# Side-chain replacements in a minibinder against 2,3-dihydro-2,3-dihydroxybenzoate dehydrogenase

The target is 2,3-dihydro-2,3-dihydroxybenzoate dehydrogenase from Edaphobacter lichenicola.

Target sequence: MRKIVGERLDILVANAGISRPATIEETTVADFDALFAVNVRAPFFLVQQLLPILKEGSSVVLLSSLAAHAAVGNLSAYAASKGAIDTLVKHFAFILGARGIRVNAVAPGVVETDMSSFAKTDAGRDFTLGMQALKRVAQPDEIAGAIAFLACDTARWVTGDTLRVDGGSKL

Starting binder sequence: SDADDFEIIEFETPDGRNVLVPVPKGAKRVLVAVDDGVAYIVEVDDVDDDGDRRYRIFEIDLDDLDDAEERDFPVRRVR

The predicted pose of the binder on its target:
Amino acid sequence: MRKIVGERLDILVANAGISRPATIEETTVADFDALFAVNVRAPFFLVQQLLPILKEGSSVVLLSSLAAHAAVGNLSAYAASKGAIDTLVKHFAFILGARGIRVNAVAPGVVETDMSSFAKTDAGRDFTLGMQALKRVAQPDEIAGAIAFLACDTARWVTGDTLRVDGGSKL
Amino acid sequence: SDADDFEIIEFETPDGRNVLVPVPKGAKRVLVAVDDGVAYIVEVDDVDDDGDRRYRIFEIDLDDLDDAEERDFPVRRVR
Repeated sequence: MRKIVGERLDILVANAGISRPATIEETTVADFDALFAVNVRAPFFLVQQLLPILKEGSSVVLLSSLAAHAAVGNLSAYAASKGAIDTLVKHFAFILGARGIRVNAVAPGVVETDMSSFAKTDAGRDFTLGMQALKRVAQPDEIAGAIAFLACDTARWVTGDTLRVDGGSKL
Repeated sequence: SDADDFEIIEFETPDGRNVLVPVPKGAKRVLVAVDDGVAYIVEVDDVDDDGDRRYRIFEIDLDDLDDAEERDFPVRRVR
């Protein structure tokens, strides 16, 4: 890493992501490629570029999704991209574990700030809560809290795992 | 346990995005990649004159990691 970011990095959160809902029939090559470029390629090479400043005790947290763990809506290409994150987490954790670096992901469900126009309707809210064990929509700080736990030393024996943070969705 | 504390801080980018940054006890530098090749590094300073932890925020273009621009964003603590 360069002079400005040349010192040790304690925590890396790869929070970038896009979604582009589409049926199987309507999914374009361009949208598919964009989903994979942003959701898979970007976090892969972010970790690669930052390896020189990730040291023993550093923690990496990637972003997966409920959609990688359950079929919800018209999200198959998006879900595939997030399933790739679940796989990268396992491989990165195994390889980087020898350096004392932990790698995990969180898989959020519906979060208040990510809600679509439909999700804000009474019907969309009923649908969302119908699939969740916990009967309210998560706030962003509840996802951030799970990320913080994975980054803390208390989680020092947790690596290679994707933690569902989805209120018990689609059990 | 009571042994591990963390803070969650928040700042808003000029395009209106809210960035939440987890800062566990003892962490000095946290990077959050937020979109399209932009990341923020949050550096945790020592205690300021008022006894509060101070944060410095740097914006980084992930296509050019040589330079980061310090940003003077208001920081809010989120519990």

All structures, and all effects on binding, are computed rather than measured.

## Step 1: D4N+R29E

With D4N+R29E, predicted binding is greatly reduced from the starting baseline. Binder Arg29, on strand 3, hydrogen-bonds to the backbone of target Glu7 and Arg8. Glutamate keeps the main-chain pairing with target Asp10 and Ile11 but loses those bonds, plausibly because it cannot donate to carbonyls. Asn4, in a binder loop, only grazes the target, and its share of the loss is unknown.

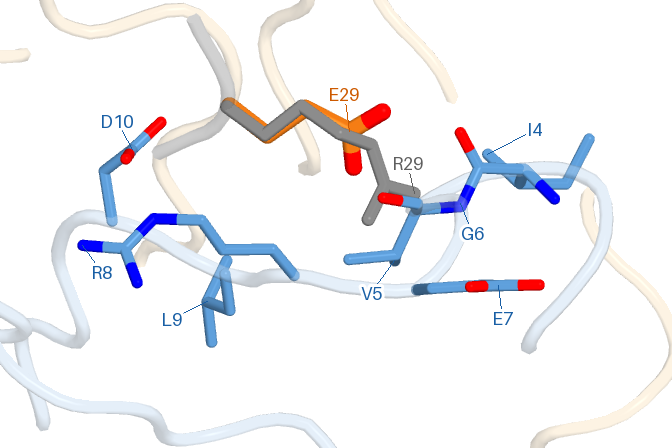
R29E near target Glu7, Arg8 and Asp10, with the old side chain gray, the new one orange and target residues blue. Only one of the repeated predictions is pictured each time, with dashes for its possible hydrogen bonds; the discussion ignores those that don't recur across predictions.

## Step 2: R29L+L62F

The R29L+L62F variant is predicted to bind much worse. Binder Leu29 rests against target Leu9 but has no side-chain hydrogen bonds. In a binder loop, Phe62 meets target Leu46 as leucine did, while binder Val32 and Ala68 lose their contacts. Either replacement could be responsible.

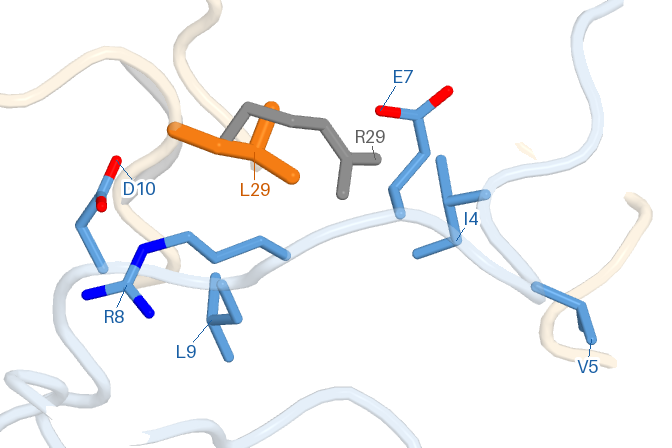
R29L near target Glu7, Arg8 and Leu9.

## Step 3: L20V+A68I

L20V+A68I leaves predicted binding essentially unchanged, and the baseline stays. On binder strand 2, Leu20 covers target Pro140 and Ala144, whereas the shorter valine just reaches Ala144. On strand 6, Ile68 retains alanine's contact with target Ile4. Both positions may be tolerant, or the effects may cancel.

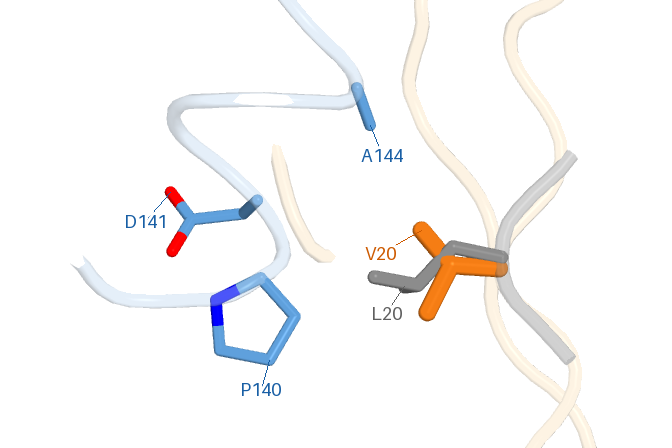
L20V beside target Pro140 and Ala144.

## Step 4: A33L

Predicted binding falls sharply with A33L. Binder Ala33, on strand 3, pairs through its main chain with target Val13, Asn15 and Ala16. Leucine preserves this and adds contacts with target Ala14, Ala16 and Leu46, but binder Leu20, Val32 and Ala68 each lose a contact. The larger side chain probably shifts the binder's seating.

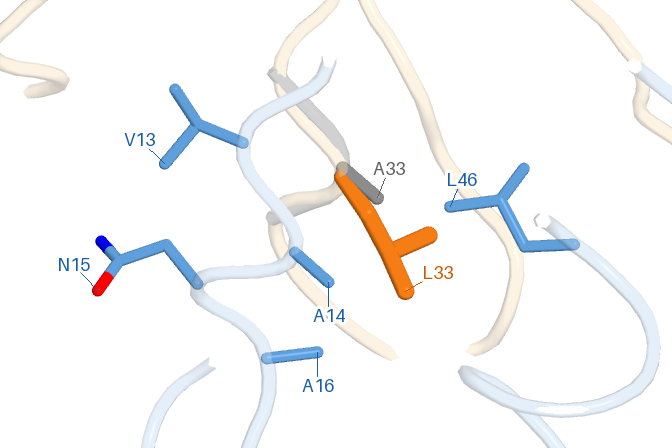
A33L among target Ala14, Ala16 and Leu46.

## Step 5: I8M+V30Y

The I8M+V30Y pair is predicted to bind far worse. In the baseline, binder Ile8 on strand 1 touches target Ala144, and Val30 on strand 3 touches target Ile11. The variant cannot be placed reliably on the target, so its contacts offer no explanation. Tyrosine may be too bulky here, but its effect is not isolated.

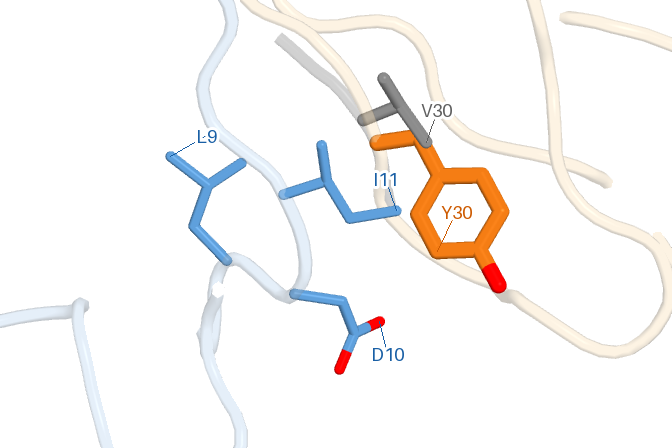
V30Y beside target Asp10 and Ile11.

## Step 6: L31F+D35F

For L31F+D35F, both on binder strand 3, predicted binding is strongly reduced. Leu31 sits among target Leu9, Leu12 and Leu50. Phenylalanine also reaches target Leu46, which binder Leu62 no longer touches, and binder Val32 loses target Val13. Phe35, like aspartate, only skims the surface. Crowding of the leucine cluster is one possible cause.

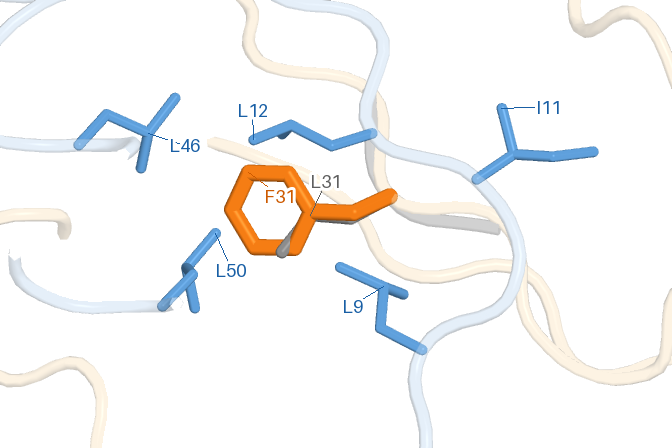
L31F among target Leu9, Leu12, Leu46 and Leu50.

## Step 7: R29I

R29I alone reduces predicted binding. The binder's isoleucine keeps the strand pairing and contacts target Val5 and Leu9, but cannot hydrogen-bond to the backbone of target Glu7 and Arg8. Hydrophobic contact appears to be an inadequate substitute.

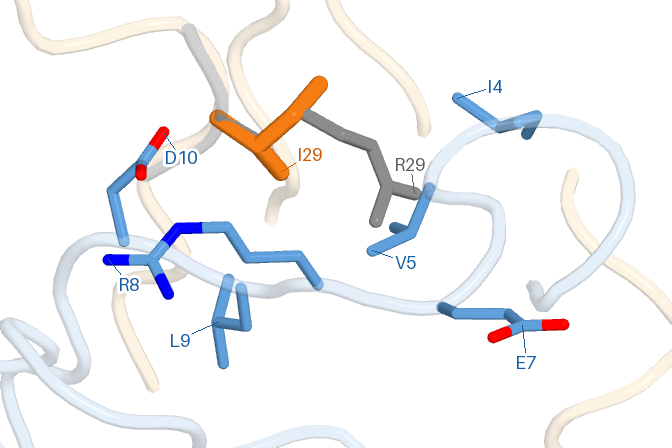
R29I near target Val5, Glu7, Arg8 and Leu9.

## Step 8: D4T+P24G

The binder carrying D4T+P24G is predicted to bind worse. Its Pro24, on strand 2, nestles against target Ile11, Ala151 and Cys152, while glycine retains only a faint touch on Cys152. Thr4, like aspartate, makes no lasting contact. Loss of proline's surface and rigidity is the likelier cause, although the two replacements are not separated.

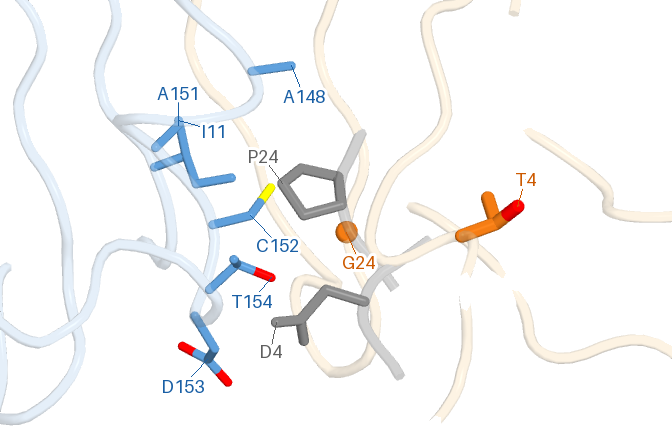
P24G and D4T, with target Ile11, Ala151, Cys152 and Thr154.

## Step 9: R29K

Predicted binding is reduced by R29K. The binder's lysine keeps the positive charge, touches target Leu9 and hydrogen-bonds to the backbone of target Val5, but gives up the bonds to Glu7 and Arg8. Charge alone thus seems insufficient. Arginine's broad guanidinium group can bridge neighbouring carbonyls in a way that none of the alternatives tried here reproduces.

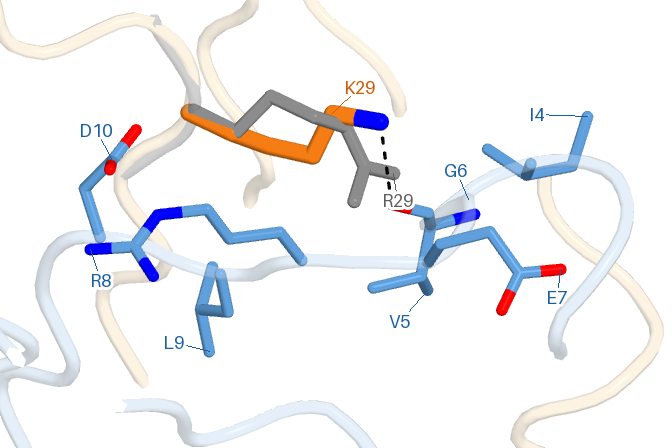
R29K near target Val5, Glu7, Arg8 and Leu9.

## Step 10: L62M

With L62M, the design is predicted to bind worse. Both binder side chains lie against target Leu46, so the contacts do not explain the difference. Methionine's greater flexibility may carry a cost.

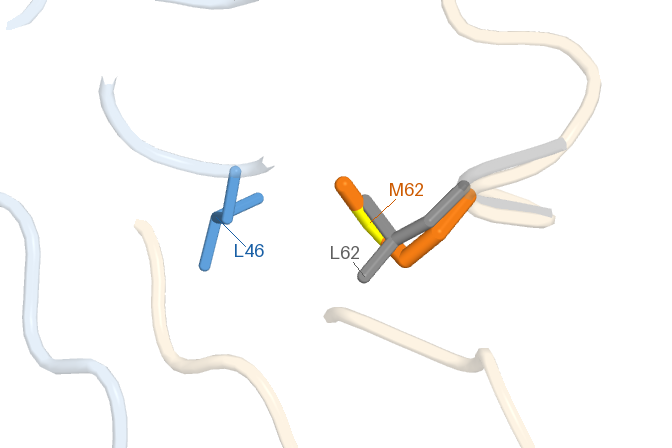
L62M beside target Leu46.

## Step 11: A33S

A33S improves predicted binding and becomes the baseline. Binder Ser33 keeps main-chain pairing with target Val13 and Ala16, and its hydroxyl adds hydrogen bonds to the backbone of Asn15 and Ala16. Serine probably suits this site because it satisfies polar backbone groups without leucine's bulk. The gain comes despite binder Arg29 losing its bond to target Arg8.

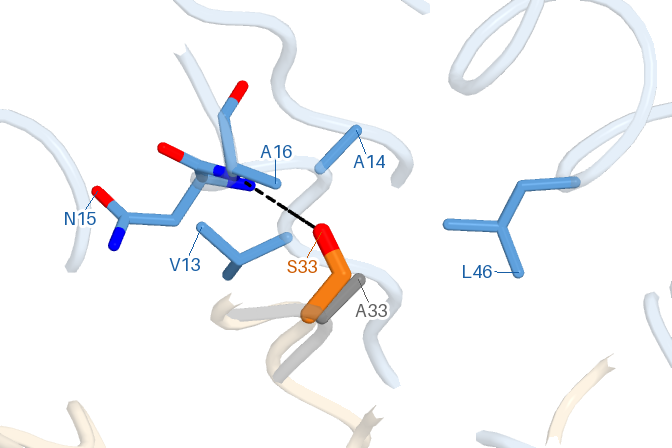
A33S beside target Val13, Asn15 and Ala16.

## Step 12: K28P+S33N

Against the serine baseline, K28P+S33N reduces predicted binding. In the binder loop before strand 3, Pro28 touches target Asp10 but loses lysine's main-chain hydrogen bond to it, consistent with proline's missing amide hydrogen. Binder Asn33 still bonds to the backbone of target Asn15 and Ala16, but extends to Leu46 and loses main-chain pairing with Ala16. Either change could account for the decline.

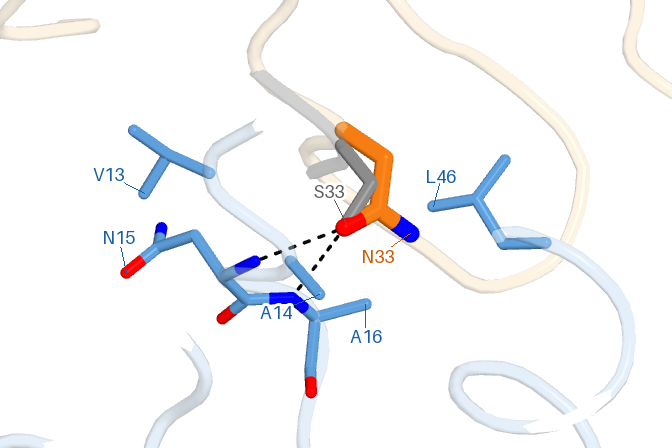
S33N among target Ala14, Asn15, Ala16 and Leu46.

## Step 13: S33L+L62S

A large reduction in predicted binding follows S33L+L62S. Binder Leu33 trades the hydroxyl's bonds for contacts with target Ala16, Ala42 and Leu46, and binder Val32 again loses target Val13. Binder Ser62 abandons target Leu46 and merely brushes Gln49. The result agrees with step 4, though losing Leu62 may contribute.

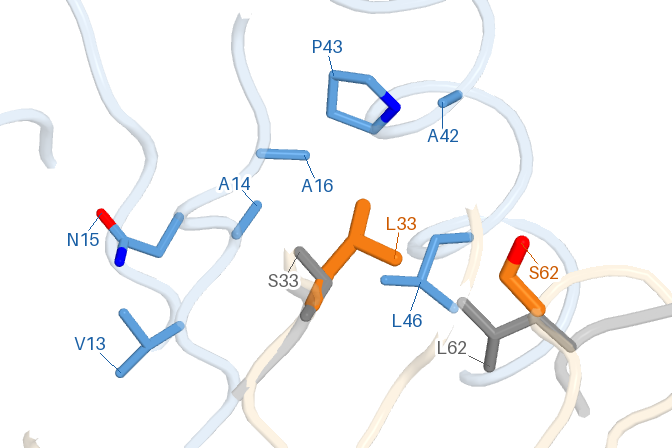
S33L and L62S, with target Ala16, Ala42 and Leu46.

## Step 14: P22L

The P22L variant is predicted to bind much worse. Binder Pro22, on strand 2, fits against target Val13 and Ala148, and leucine keeps only Ala148. Binder Phe6 and Pro24 also lose target Gly145 and Ala151, respectively. The compact ring may let this side of the binder lie close to the target helix.

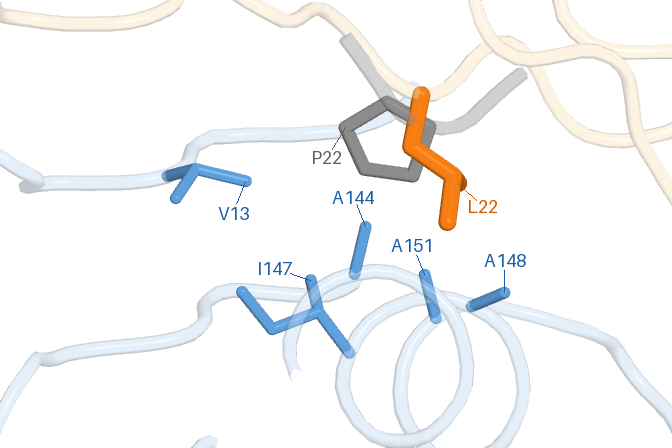
P22L near target Val13, Ala148 and Ala151.

## Step 15: K28R+D36P

Predicted binding is improved by K28R+D36P, and both replacements are kept. Binder Arg28 preserves the main-chain bond to target Asp10. In the binder loop after strand 3, Asp36 has no stable contact, whereas proline settles against target Val38 and Ala42. This hydrophobic contact is a plausible source of the gain, but binder Arg29 also shifts its bonding from target Val5 to Glu7, and neither replacement is tested alone.

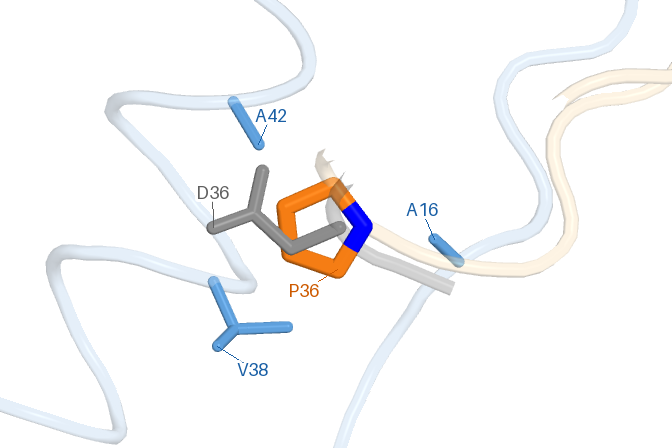
D36P beside target Val38 and Ala42.

## The design with K28R+A33S+D36P

The best design overall carries K28R+A33S+D36P. It is predicted to bind far better than the starting binder, and its interface is modelled with confidence.

Final binder sequence: SDADDFEIIEFETPDGRNVLVPVPKGARRVLVSVDPGVAYIVEVDDVDDDGDRRYRIFEIDLDDLDDAEERDFPVRRVR

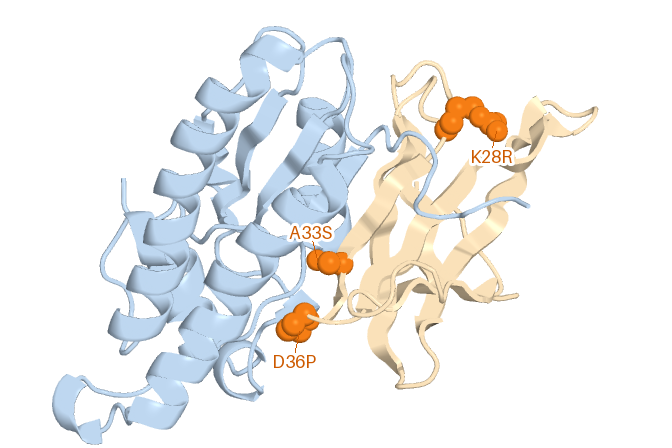
The final complex, with the target pale blue, the binder pale orange and side chains that differ from the start as orange spheres.

## What the target wants from a binder

The predictions favor a binder whose strand 3 pairs with the target backbone from Asp10 to Ala16. Along that strand they favor arginine at 29, to hydrogen-bond with the backbone around target Glu7 and Arg8, and a small hydroxyl-bearing side chain at 33. Between these, the best design retains Val30, Leu31 and Val32 against the target's aliphatic residues.

On the flanks, the predictions favor compact hydrophobic groups: binder Pro22 and probably Pro24 near target Ala148 and Ala151, and binder Leu62 against target Leu46. Binder Pro36 near target Val38 and Ala42 is supported only in combination with Arg28. Binder positions 20 and 68 appear more permissive.

The replacements to avoid are those that remove Arg29, put bulk at 33, or put leucine at 22 or methionine at 62. Aromatics at 30 or 31 and proline at 28 are also suspect, though seen only in paired replacements. Added contact from a larger side chain does not improve predicted binding at 33, where it appears to unsettle the surrounding fit.